Interviewer: The target is the S4 domain-containing protein YaaA: MQIVKIDTPYITLGQLLKVLDVIQTGGQAKWFLAEHVVKVNGEEEDRRGRKIYPQDIVEIDGLEPVRVVAD

The starting antibody Fv, with heavy (HC) and light (LC) chains each numbered sequentially, is: VH: QVQLVQSGAEVKKPGSSVKVSCKASGGIFTDYDIHWVRQAPGQGLEWMGGIDPELGDADYNQRFKGRVTITADESTSTAYMELSSLRSEDTAVYYCARERSRGEEPGIFSYWGQGTLVTVSS VL: DIVMTQTPLSLSVTPGQPASISCRSSQSFPGKVIGRTLHWYLQKPGQSPQLLIYFISNRFSGVPDRFSGSGSGTDFTLKISRVEAEDVGVYYCMQASPYGYTFGQGTKLEIK

The predicted pose of the binder on its target:
Amino acid sequence: MQIVKIDTPYITLGQLLKVLDVIQTGGQAKWFLAEHVVKVNGEEEDRRGRKIYPQDIVEIDGLEPVRVVAD
Amino acid sequence: QVQLVQSGAEVKKPGSSVKVSCKASGGIFTDYDIHWVRQAPGQGLEWMGGIDPELGDADYNQRFKGRVTITADESTSTAYMELSSLRSEDTAVYYCARERSRGEEPGIFSYWGQGTLVTVSS
Amino acid sequence: DIVMTQTPLSLSVTPGQPASISCRSSQSFPGKVIGRTLHWYLQKPGQSPQLLIYFISNRFSGVPDRFSGSGSGTDFTLKISRVEAEDVGVYYCMQASPYGYTFGQGTKLEIK
């Protein structure tokens, strides 16, 4: 389980993908989400604007699961 | 319904800048990327860049070498394209276009603005 | 950089006859979505471009079924089974990718 700490009430899925260095720009998020399965708390998500809150678990194919936590 | 309405025609001198607006209606503004495409008289279409209004990130065609700045204002549902250091070769109609940025449908310019003629002359 | 090459650049068609426009990409992209991001637009005289066909073969809402798209890899084709007067204009293919959006040169369709 990889831990990502945030100091805001949430981050968007697109911002999380940038933090994890799987994309470089927001424009790439839509392409990544179209090509790869991403799940938030076990449910598939294709919105780059999906809000990710502390204690949410994000699964991205090819990476270990990510838990977002409050800093 | 979906509508993209652009600002009016402009006449500019070489070396100046122009800023064209594109007001979007229909749907949630941040669900869509806004792109800019230009067409010189008698020529084809050329992609200039686009913006993700959710993240505020823009991507650019390198042919413009940093002369283009694309921004978005969520509160007014408006995207902007600013082109600086204008040359006579920049005389063109400038279009905005909307791309759905979720699901398995990226890359599709489904709706276009009416176009804005920018004339650069001495 | 990707180059999209359309042929022919101009064509003149008798009403009711078929038309065919080819589009070739200088490279293809792997991926379930990226490999299929080839779209067709029509720009009628004095108008903005409009989407006709997306993802190679899907007709956009309101597009007549006389328009069809096909192709794979780097070679793509737009066909009009029976050309009508309202079909005049310039047809563009476009390939989209995470790296940019590239149009073909355009194909002007006229009625003879």

Designer: All structures and changes in binding here come from computation, not measurement.

Interviewer: What does HC S101→G + HC G107→H do?

Designer: It is expected to hurt, so the starting design remains the template, our running best. In CDR-H3, the histidine lies against target K30 and W31, but HC P106 loses both contacts. The glycine also gives up serine's hydrogen bond to target R48.

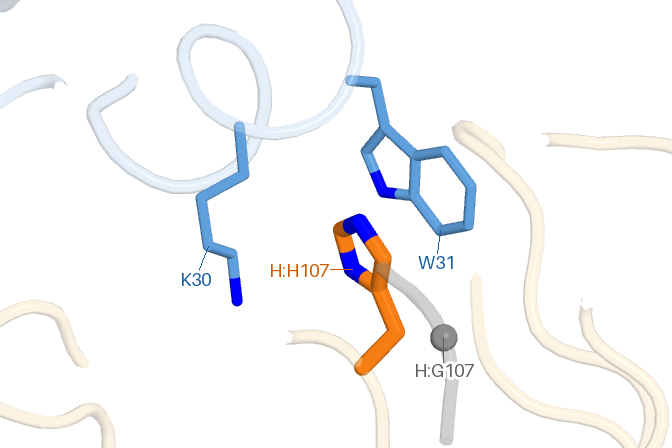
HC G107→H beside target K30 and W31, with the old side chain gray, the new one orange and target residues blue. In every panel, a dashed line is a polar contact in that particular model; a bond that most other predictions lack is treated as absent in the text.

Interviewer: And LC I34→G + LC A96→G?

Designer: The score is about level, and the template stays. Trimming these CDR-L1 and CDR-L3 side chains removes packing against target W31 and E35, but LC V33 picks up both, perhaps compensating. The hydrogen bond from LC position 34 to target E35 survives because it uses the backbone.

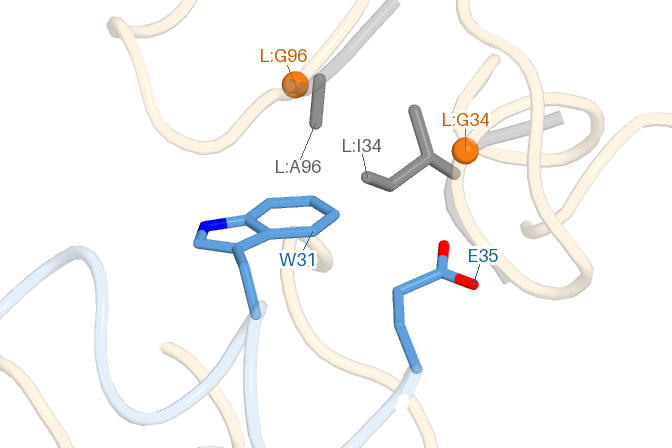
LC I34→G + LC A96→G near target W31 and E35.

Interviewer: What about HC T30→D + HC D33→Y, in CDR-H1?

Designer: This is expected to make little difference and isn't kept. The tyrosine trades salt bridges with target K30 and R48 for broader packing and a hydrogen bond to the target G26 backbone. HC D30 adds a backbone hydrogen bond to target R48, so gains and losses may cancel.

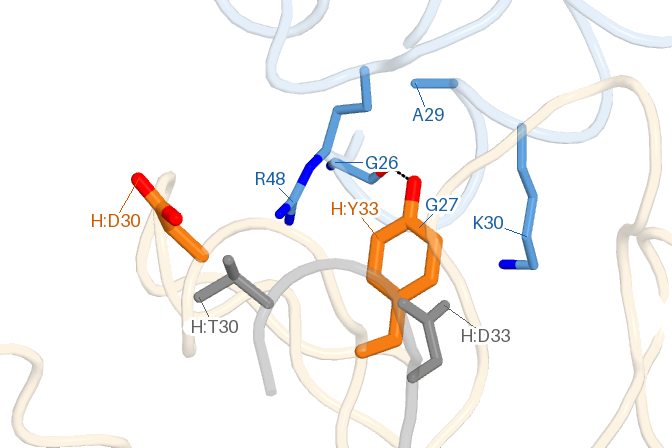
HC T30→D + HC D33→Y with target G26, G27, K30 and R48.

Interviewer: How does LC V33→K + LC P98→V fare?

Designer: By the score, it is inferior. Lysine might seem suited to acidic target E35, yet it loses valine's backbone hydrogen bond there and its packing against target A34. In CDR-L3, LC V98 still meets target W31.

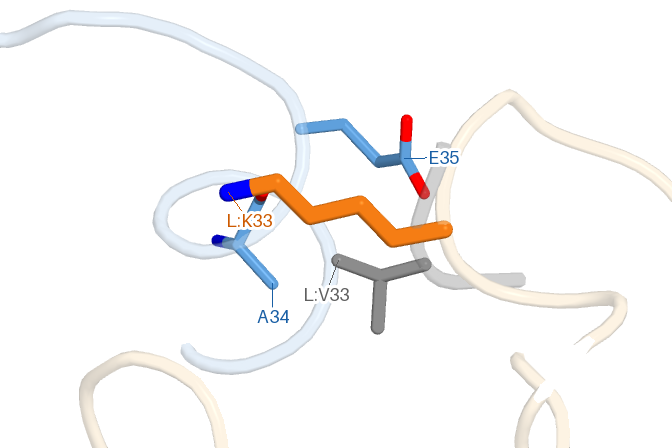
LC V33→K beside target A34 and E35.

Interviewer: And HC E54→Q + LC A96→L?

Designer: That pair is expected to hurt. The CDR-H2 glutamine hydrogen-bonds to the target G49 backbone, and the leucine stays against target W31. However, the binder shifts, and HC P106 loses its packing with target K30 and W31, possibly outweighing the gain.

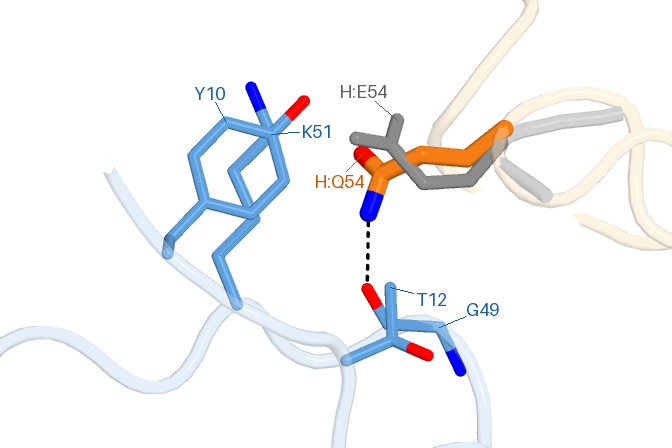
HC E54→Q near target T12 and G49, with the old binder overlaid on the new pose.

Interviewer: What comes of HC D52→G + HC P106→I?

Designer: This variant is superior by the score and becomes the template. Isoleucine touches the same target helix residues as proline, K30, W31 and A34, and may fit their nonpolar surfaces better. Glycine surrenders a CDR-H2 salt bridge to target R48, which HC L55 now rests against. Neither mutation can be credited alone.

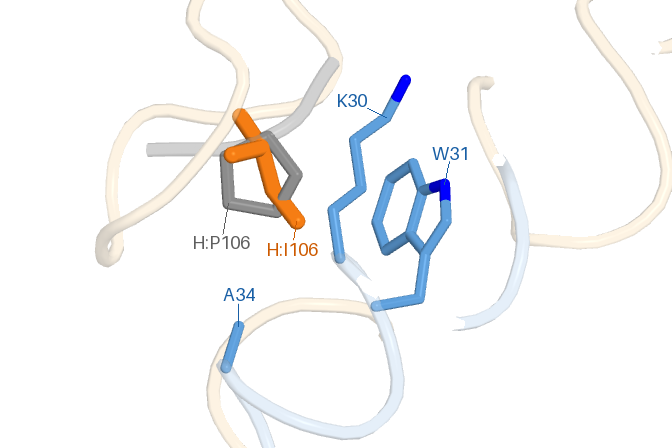
HC P106→I with target K30, W31 and A34.

Interviewer: How about HC E54→R + LC G31→A?

Designer: It is expected to hurt. The arginine puts positive charge near target K51, probably repelling it. In CDR-L1, the alanine makes no lasting contact, while LC K32 and LC V33 lose their backbone hydrogen bonds to target E35.

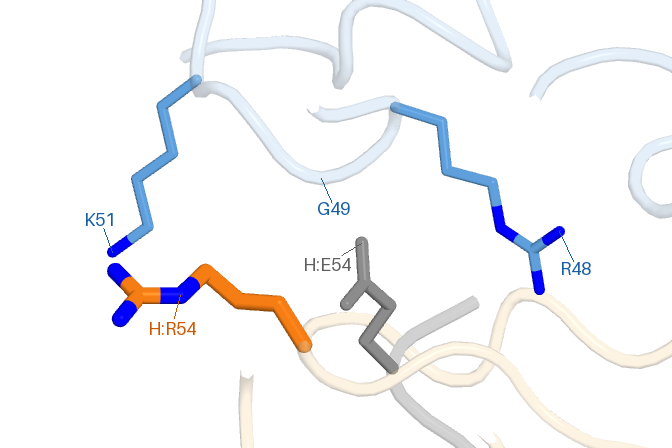
HC E54→R near target R48, G49 and K51.

Interviewer: And HC E99→Y + LC S97→N?

Designer: That is far inferior by the score. The CDR-H3 tyrosine still lies against target K30 but cannot replace glutamate's salt bridge. LC position 97 only grazes target W31 either way, making the lost charge pair the likelier cause.

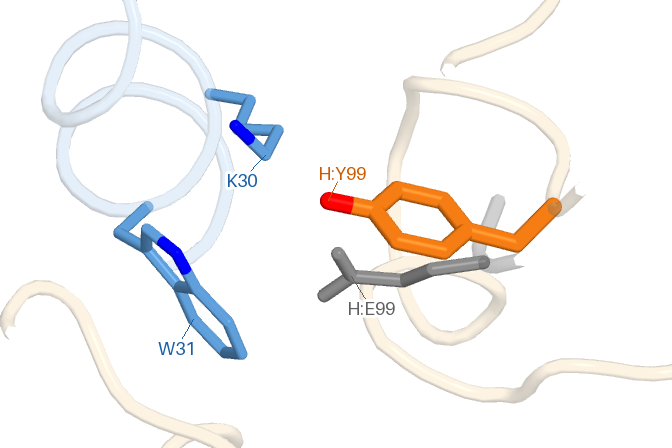
HC E99→Y beside target K30 and W31.

Interviewer: What happens with HC G103→W + LC S97→W?

Designer: The two are expected to hurt. The CDR-H3 tryptophan adds packing and a hydrogen bond to target D46, while the other hardly reaches the target. The cost may lie nearby: HC E104 approaches the like-charged target D46, and HC R102 and LC Y101 lose packing.

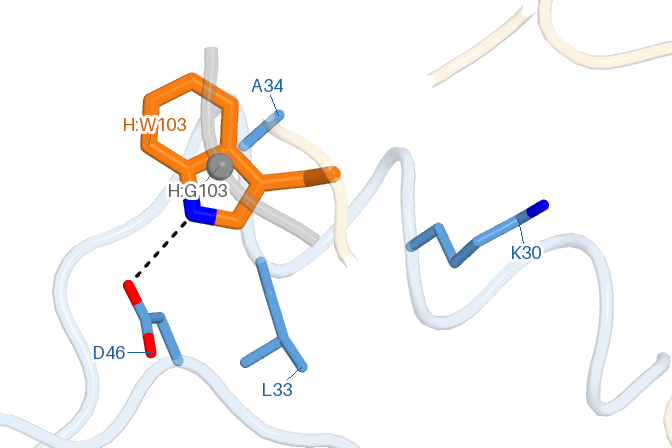
HC G103→W among target K30, A34 and D46.

Interviewer: And LC T37→N + LC A96→G?

Designer: These are expected to help, and both enter the template. The CDR-L1 asparagine keeps threonine's contact with target W31, while glycine largely withdraws from that ring. Elsewhere, HC S101 gains a backbone hydrogen bond to target R48, and the charge of HC R102 no longer crowds target R47, which may contribute.

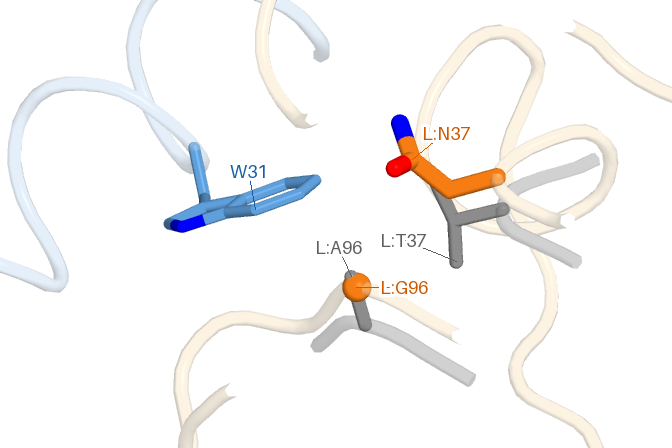
LC T37→N + LC A96→G around target W31.

Interviewer: What of HC G52→K + HC G103→E + LC Y101→F?

Designer: The score puts it far below the template. Lysine lands against positive target R48, glutamate sits near negative target D46, and the CDR-L3 phenylalanine lacks the hydroxyl that bonded to target K30. Any of these could be costly.

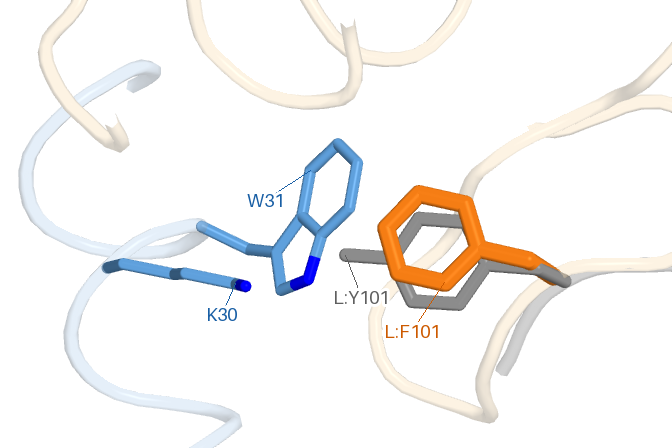
LC Y101→F beside target K30 and W31.

Interviewer: How does HC R102→L + HC G103→A + LC I34→L compare?

Designer: It is expected to hurt badly. Removing the CDR-H3 arginine sacrifices a salt bridge to target D46 and packing with target D46 and R47. Alanine's new contact with target A34 apparently cannot compensate, and LC L34 stops packing against target E35.

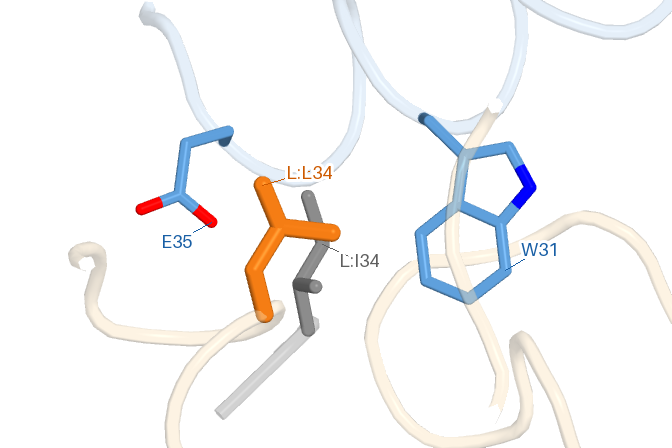
LC I34→L with target W31 and E35.

Interviewer: And HC L55→E + HC R102→S + LC K32→L?

Designer: This variant is inferior by the score. Glutamate gains a salt bridge to target R48, but serine forfeits the one to target D46, despite preserving the packing there. Leucine also loses lysine's packing and backbone hydrogen bond with target E35.

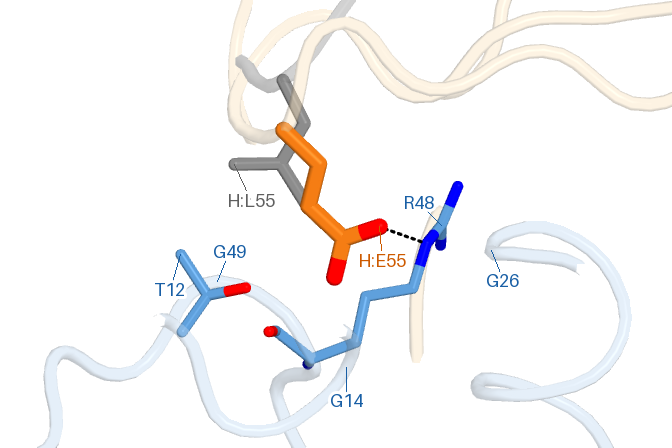
HC L55→E near target T12, R48 and G49.

Interviewer: What about HC S110→A + LC I34→G?

Designer: No real change is expected, so the template stands. HC position 110, in CDR-H3, has no stable target contact either way. The glycine sheds side-chain packing but keeps the backbone bond to target E35, and LC V33 settles against that residue.

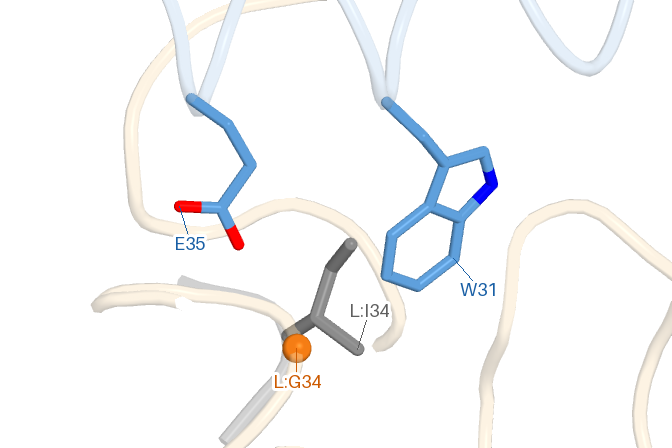
LC I34→G beside target W31 and E35.

Interviewer: And HC I28→T + HC P53→T + LC I34→G?

Designer: By the score it is superior, and it becomes the template. The glycine behaves as in the previous variant, while the CDR-H1 and CDR-H2 positions make no lasting target contact before or after. The contacts don't explain this gain.

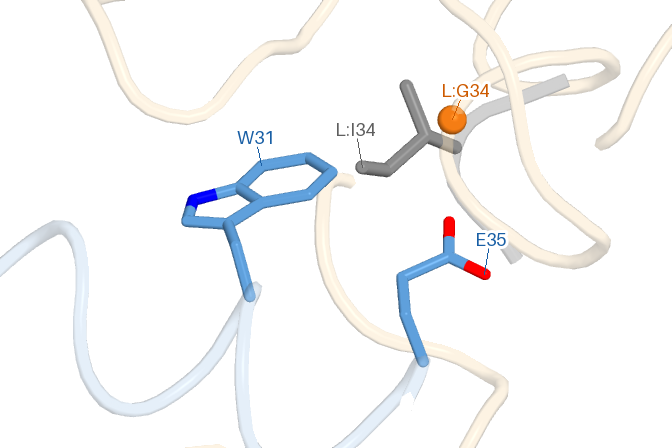
LC I34→G with target W31 and E35.

Interviewer: What does HC R102→L + LC G34→R do?

Designer: It is expected to hurt greatly. The new LC arginine reaches target W31, but the leucine again loses the salt bridge to target D46 and the packing around it. Salt bridges from HC E54 to target R47 and HC D57 to target R48 also disappear.

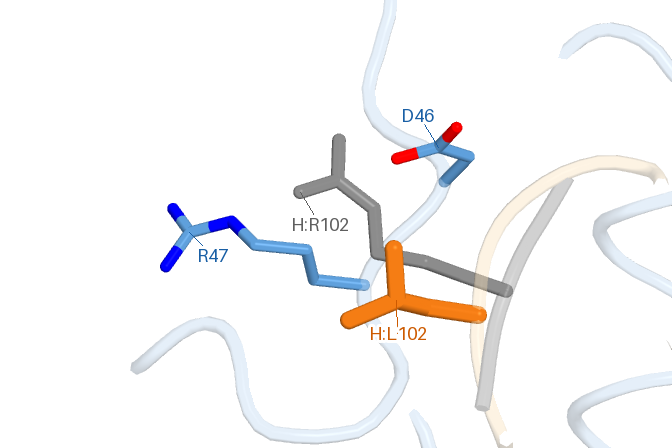
HC R102→L near target D46 and R47.

Interviewer: Which design is best overall?

Designer: The one carrying HC I28→T + HC D52→G + HC P53→T + HC P106→I + LC I34→G + LC T37→N + LC A96→G. It is far superior to the start by the score, with a confidently predicted interface: VH: QVQLVQSGAEVKKPGSSVKVSCKASGGTFTDYDIHWVRQAPGQGLEWMGGIGTELGDADYNQRFKGRVTITADESTSTAYMELSSLRSEDTAVYYCARERSRGEEIGIFSYWGQGTLVTVSS VL: DIVMTQTPLSLSVTPGQPASISCRSSQSFPGKVGGRNLHWYLQKPGQSPQLLIYFISNRFSGVPDRFSGSGSGTDFTLKISRVEAEDVGVYYCMQGSPYGYTFGQGTKLEIK

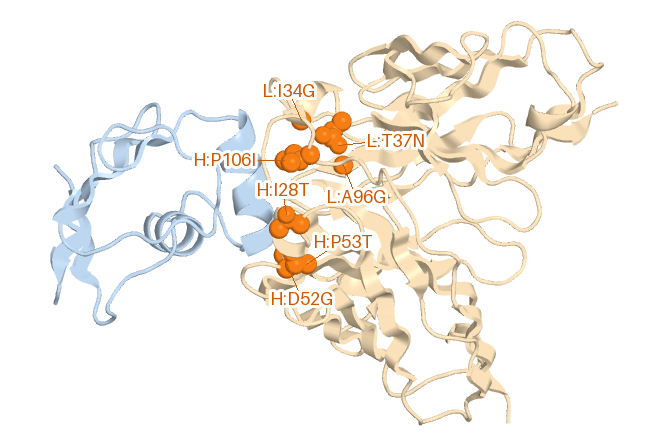
The final complex, with the target pale blue, the binder pale orange and side chains that differ from the start as orange spheres.

Interviewer: What does this target want from a binder?

Designer: The predictions favor matched charges, though mutations come in groups, so individual roles are inferred. Acidic HC E99 and HC D33 pair with target K30, HC D33 and HC D57 with target R48, and HC E54 with target R47. Basic HC R102 answers target D46, and every variant replacing it scores lower.

On the target helix, they favor nonpolar HC I106 and LC V33 around target W31 and A34, with the LC Y101 hydroxyl reaching target K30. LC positions 32 to 34 hold target E35 through backbone hydrogen bonds, and glycine suffices at LC positions 34 and 96.

They disfavor adding like charges near target D46, R48 or K51, losing the HC E99 or HC R102 salt bridges, disturbing the CDR-L1 backbone bonds, and adding bulk that costs neighboring residues their contacts.